Changing a minibinder against a ferredoxin

The target was a ferredoxin from Nocardiaceae.

Target sequence: MIRVSVDNTKCIAAGLCVGREPGIFDQNDDDGLVFVHRENVLPGEQEGVIESERICPSGAIAVHTD

Starting binder: SPERMRRLYVMIASQFYVLKDLGFSVKERVKMQKALTRKAGLAESDEDAAEIVYDIAVNVGDLSEEKAEEITDDFMERFEKELAN

Predicted starting complex, target first:
């Protein structure tokens, strides 16, 4: 099972992850900082979440495997 | 496709940096950024990308046409440069 977490103290509000996986990632309307709707990643979402970790310009996204 | 995904990332990043460099607040940027993430996949050409960015500035950002042109021109400069890499 893959889980995802975000560290919004590192987030620069660029929004690339929201563009890639909008079902998981979103941005707070006031400060633009990333949050997740769900930490548990479905099989069809794994590629996009892993890619979001790679493309995040500030390293705010972490993918965890159990 | 990898090409369409890269185009999407470059569009989102280009709008972000243009808005930040022009001094927009985070709140102003976020609403336009969210609008772009919903529409970026519809861009099939560089002209489509420019039109989407312009329309967002006017219709979502509530900006003047002059400001929307400035944003779009700066966006296209960054977007084309990054895609060439």
């Amino acid at each position: 099972m893959i889980r995802v977490s975000v560290d919004n103290t590192k987030c620069i509000a660029a929004g690339l992850c929201v563009g890639r996986e909008p079902g998981i990632f979103d941005q707070n309307d006031d400060d633009g900082l990333v949050f997740v709707h769900r930490e548990n990643v479905l099989p069809g979402e794994q590629e996009g979440v892993i890619e979001s970790e790679r493309i995040c310009p500030s390293g705010a996204i972490a993918v965890h495997t159990d | 496709s990898p090409e369409r995904m890269r185009r999407l990332y470059v569009m989102i990043a280009s709008q972000f940096y243009v808005l930040k460099d022009l001094g927009f607040s985070v709140k102003e940027r976020v609403k336009m950024q969210k609008a772009l993430t919903r529409k970026a996949g519809l861009a099939e050409s560089d002209e489509d990308a420019a039109e989407i960015v312009y329309d967002i500035a006017v219709n979502v950002g509530d900006l003047s046409e002059e400001k929307a042109e400035e944003i779009t021109d700066d966006f296209m400069e960054r977007f084309e440069k990054e895609l060439a890499n």

All structures and binding outcomes here were predicted by computer, and none was measured in an experiment.

The first trial, F16M, came out behind the starting design in the prediction. On the binder's first helix, F16 had rested against the target loop of I12, A13 and A14. With methionine the binder could not be placed reliably, which suggests that a flexible chain was a poor substitute for the flat ring.

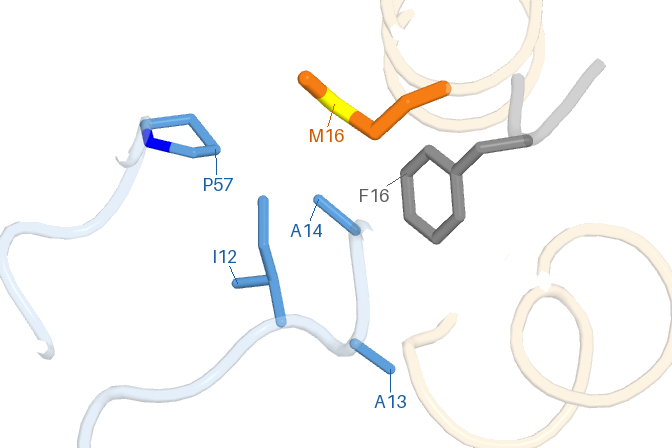
F16M beside target I12, A13 and A14, with the old side chain gray, the new one orange and target residues blue. Throughout, dashed lines are the polar contacts of just the one model drawn; only those that persist from model to model count as bonds in the text.

Binder change I12L left the prediction about level. Both side chains lay against target L16, so this hydrophobic contact seemed to accept either branching pattern. The starting design remained the template, the best design so far and the basis of the next trial.

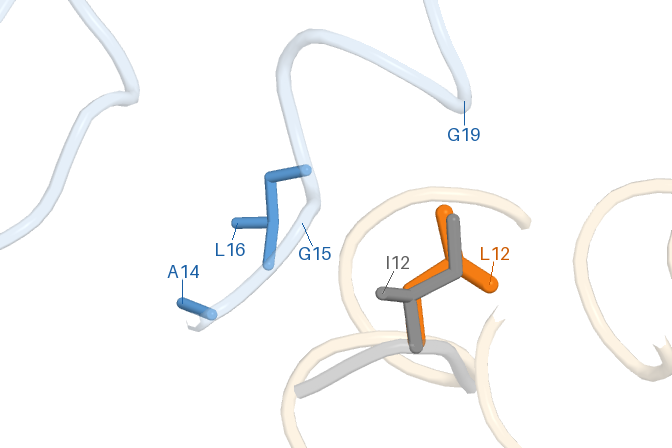
Binder I12L near target A14, G15, L16 and G19.

I12V/F16W/V26T/K27Y was predicted to destabilize the complex. It altered the first helix's contacts with target L16 and the I12 to A14 loop. On the second helix, it replaced V26, which had touched target D31, and K27, which had formed a salt bridge with target D30. No dependable arrangement emerged, and no single change could be blamed.

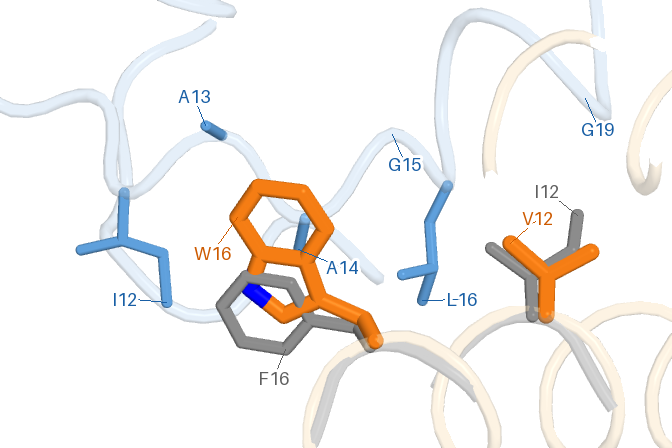
F16W and I12V overlaid on the template's pose, by target I12 through L16.

V26N came out far ahead in the prediction and became the template. Valine had only leaned on target D31, whereas asparagine also hydrogen-bonded to its backbone and reached target A13. A small polar amide probably suited this acidic loop better. Elsewhere, binder K27 settled against target D30, and binder T37 shifted from target G19 to V18.

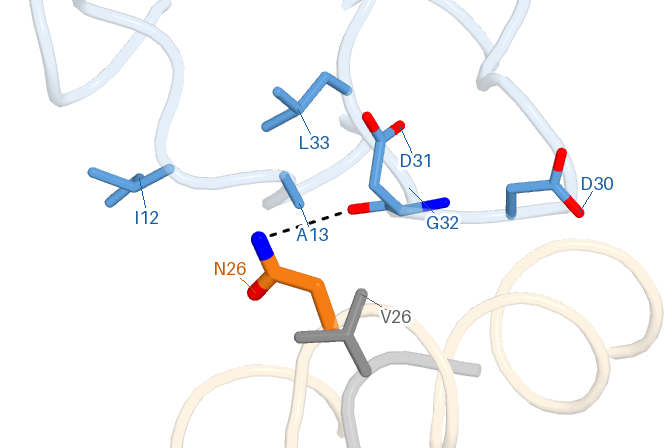
V26N among target A13, D30, D31 and G32.

With F16T/Q33Y/K34Y/T37M, the design fell far behind in the prediction, and its position became uncertain. Besides the F16 ring, it gave up binder Q33, which had hydrogen-bonded to the backbone of target A13 and A14, and binder K34, which had formed salt bridges with target D26 and D29. Any of these losses might have mattered.

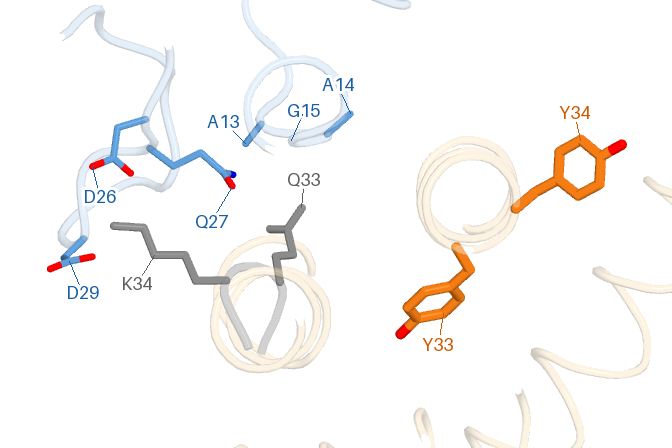
K34Y and Q33Y overlaid on the template's pose, near target A13, A14, D26 and D29.

K34N alone was predicted to destabilize the complex greatly, leaving no clear binding mode. The lysine had paired with target D26 and D29 and hydrogen-bonded to the backbone of target Q27. Asparagine, shorter and uncharged, presumably could not serve this acidic patch.

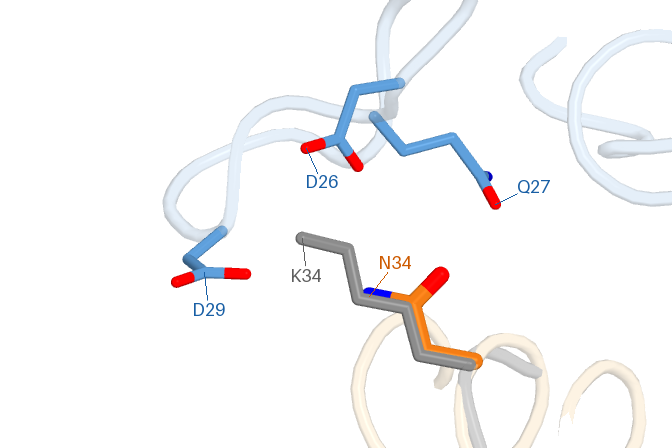
K34N overlaid on the template's pose, facing target D26, Q27 and D29.

The next trial, Y9F/F16Y/A40G/L42K, landed far behind in the prediction, without a reliable placement. Y9F removed the hydroxyl with which binder Y9 had hydrogen-bonded to target R20 and E51. Binder A40 and L42 had made no lasting target contact, although glycine can weaken a helix. The effects could not be separated.

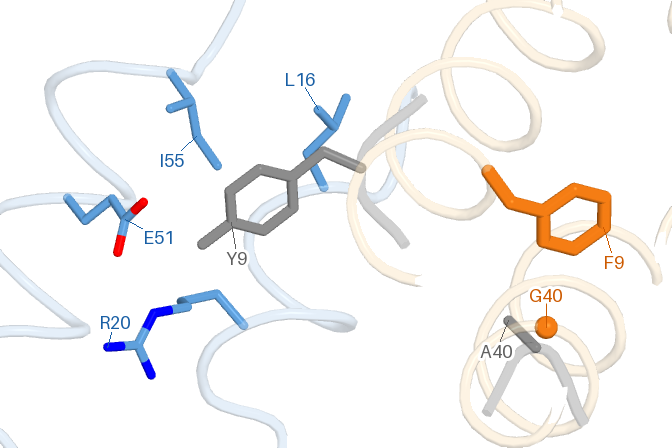
Y9F and A40G overlaid on the template's pose, with target L16, R20, E51 and I55.

Y9R strongly destabilized the predicted complex. Tyrosine had lain against target L16, R20, E51 and I55, and no trustworthy fit was found for arginine. A positive charge may have been unwelcome beside target R20 and the hydrophobic side chains there, even with E51 nearby.

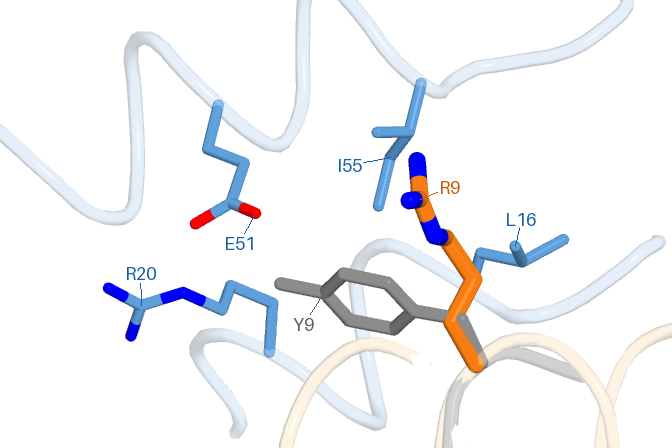
Y9R overlaid on the template's pose, beside target L16, R20, E51 and I55.

T37Y came out ahead in the prediction and joined V26N in the template. On the second helix, threonine had touched only target V18. Tyrosine spread across target G15, V18, G19 and Q27, hydrogen-bonding to Q27 and the G15 backbone. Glycines leave a surface open, which probably gave the broad ring room to lie close.

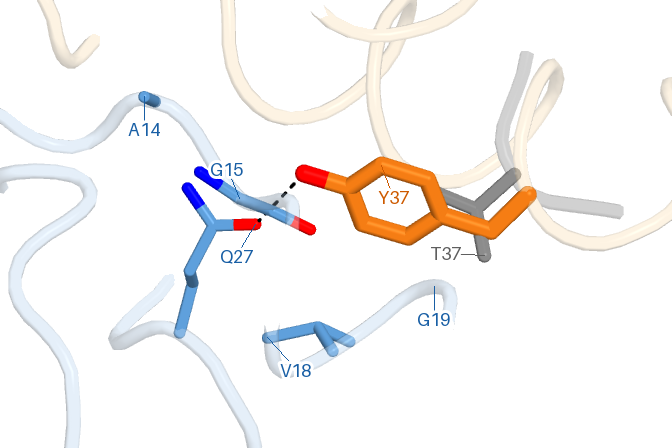
T37Y with target G15, V18, G19 and Q27.

For L8V/K27A/Q33E/K34S, the prediction was a large destabilization, with no settled binding mode. Binder L8 had only grazed target G19, but K27 and K34 had faced the target's aspartates. Removing these lysines while adding a glutamate likely made the binder a poor electrostatic match. Glutamate also cannot donate hydrogen bonds to the target backbone as glutamine can.

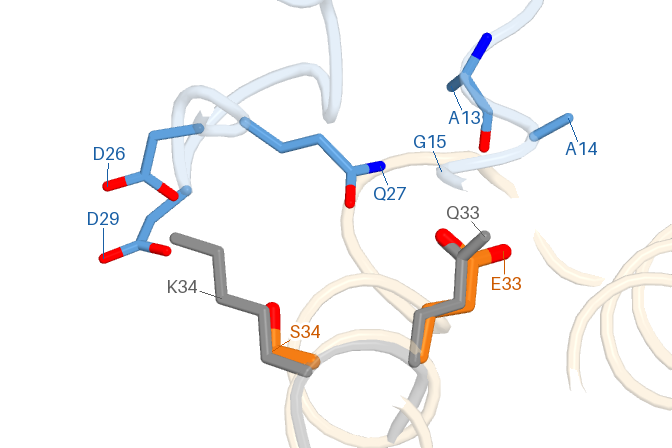
Q33E and K34S overlaid on the template's pose, near target A13, A14, D26 and D29.

M5F/Y9M/I12M/K39R was predicted to stabilize the complex, and all four changes entered the template. Binder F5 kept the contact with target R20. M9 lost tyrosine's hydrogen bonding but lay against target L16, G19, R20 and I55. Binder position 12 moved from target L16 to G19, while R39 made no persistent contact.

Elsewhere, binder A13 met target L16, and binder R29 hydrogen-bonded to the backbone of target I12 and A13. Binder Y37 let go of target G15, and N26 stopped packing against target D31. Flexible methionines may have let the binder reseat itself, but no change could be credited alone.

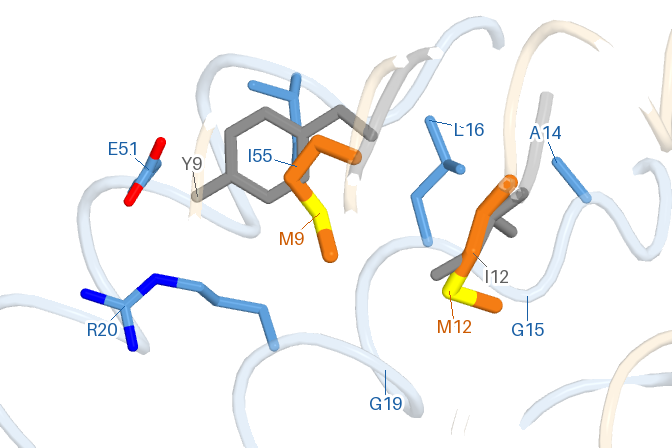
Y9M and I12M against target L16, G19, R20 and I55.

F5A/M9L/Y17F/N26F came out far behind in the prediction and could not be positioned with confidence. It shrank the side chain on target R20, reshaped its neighbor at binder position 9, and altered Y17, which had just brushed target P57. N26F also swapped the amide bonded to the target D31 backbone for a bulky ring, a plausible cost that this trial did not isolate.

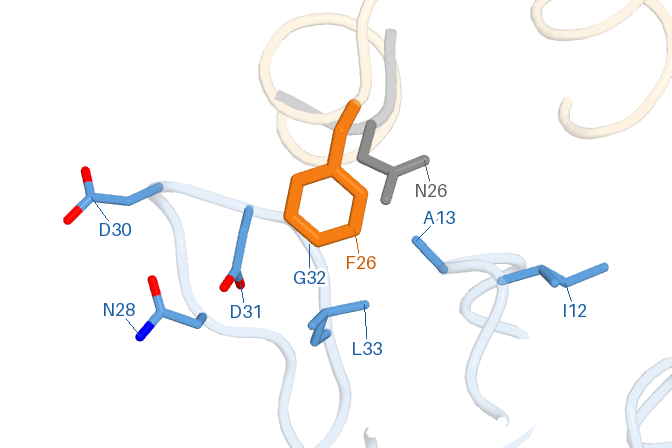
N26F overlaid on the template's pose, among target A13, D30, D31 and G32.

L8Y was predicted to destabilize the complex severely. Binder L8 had hardly reached target G19, so lost contacts did not explain the result, and the variant gave no reliable structure of the complex. Perhaps there was too little room for a ring.

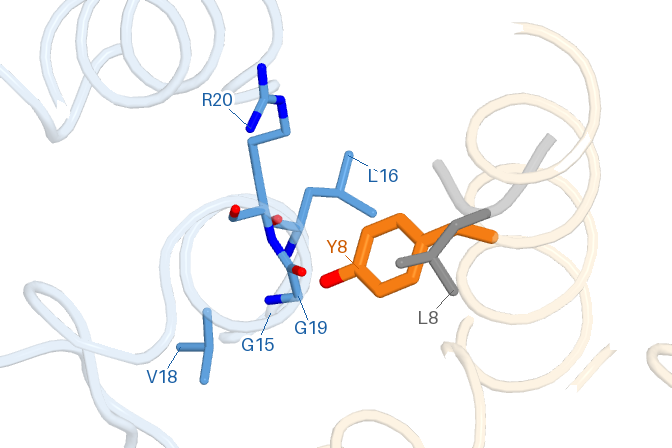
L8Y overlaid on the template's pose, near target V18, G19 and R20.

M12V put the design far behind in the prediction. Valine touched target L16 instead of G19, binder A13 lost its contact with L16, and binder R29 lost its hydrogen bond to the target A13 backbone. Binder Y37 regained a bond to target Q27. Isoleucine and leucine had also touched L16 in earlier designs, so this template's seating may have depended on methionine's longer reach.

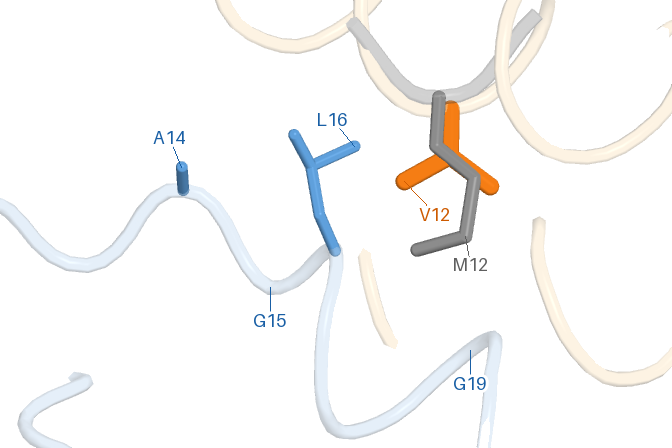
M12V beside target A14, G15, L16 and G19.

M12Y came out behind in the prediction. Tyrosine kept the contact with target G19, and binder Y37 recovered hydrogen bonds to target G15 and Q27. However, binder M9 lost target L16 and G19, and R29 lost its bond to target A13. The ring apparently had the reach but disturbed the surrounding fit.

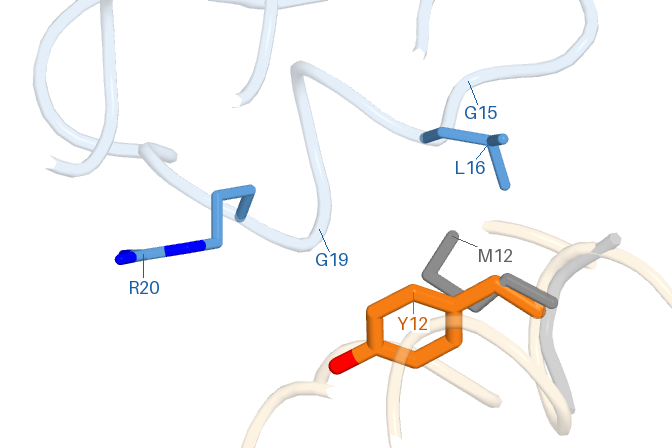
M12Y beside target G15, L16, G19 and R20.

F16Y was predicted to destabilize the complex. Tyrosine met the same target residues as phenylalanine, I12, A13 and A14, so the contacts offered no explanation. The added hydroxyl may have been costly to bury against this nonpolar patch.

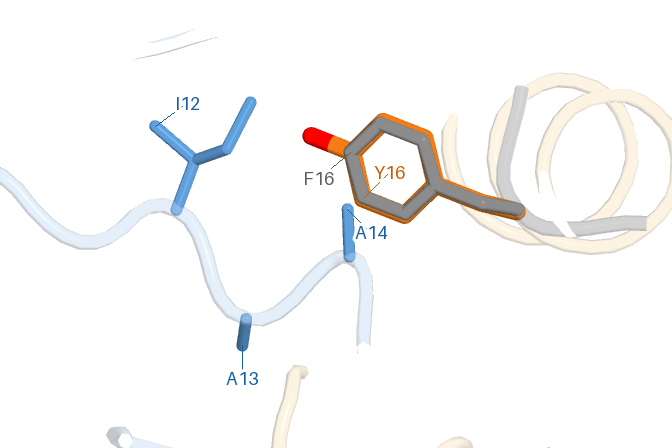
F16Y against target I12, A13 and A14.

The best design overall carried M5F/Y9M/I12M/V26N/T37Y/K39R. It came out far ahead of the start in the prediction, with a confidently modelled interface.

Final binder: SPERFRRLMVMMASQFYVLKDLGFSNKERVKMQKALYRRAGLAESDEDAAEIVYDIAVNVGDLSEEKAEEITDDFMERFEKELAN

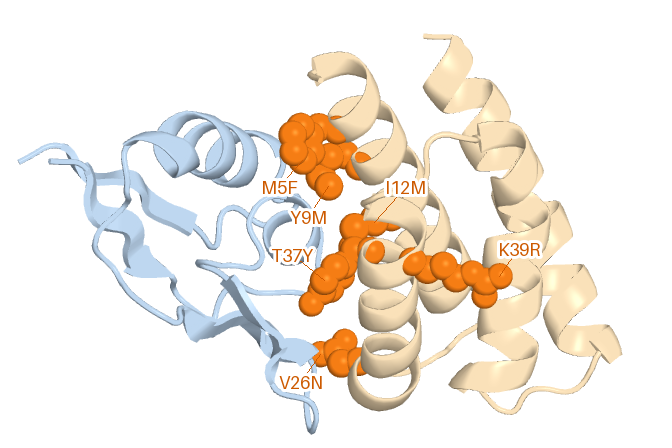
The final complex, with the target pale blue, the binder pale orange and side chains that differ from the start as orange spheres.

On the binder's first helix, the predictions favored a nonpolar face. Phenylalanine at 16 covered the target's I12 to A14 loop better than methionine or tyrosine. Binder F5, M9, M12 and A13 together covered target L16, G19, R20 and I55, with methionine at 12 preferred to valine or tyrosine.

On the second helix, they favored polar side chains matched to the target's backbone and acidic residues: asparagine at 26 for the backbone of target D31, and lysine at 34 for target D26 and D29. Tyrosine at 37 added a broad ring over target V18 and G19. Binder R29 and Q33 bonded to the backbone of the target's I12 to A14 loop, while K27 and V30 lay along the acidic stretch, though none of these four was tested alone.

The predictions argued against losing the lysine at binder position 34, placing arginine at 9 or tyrosine at 8, shortening the methionine at 12 to valine, or adding even a hydroxyl to the ring at 16.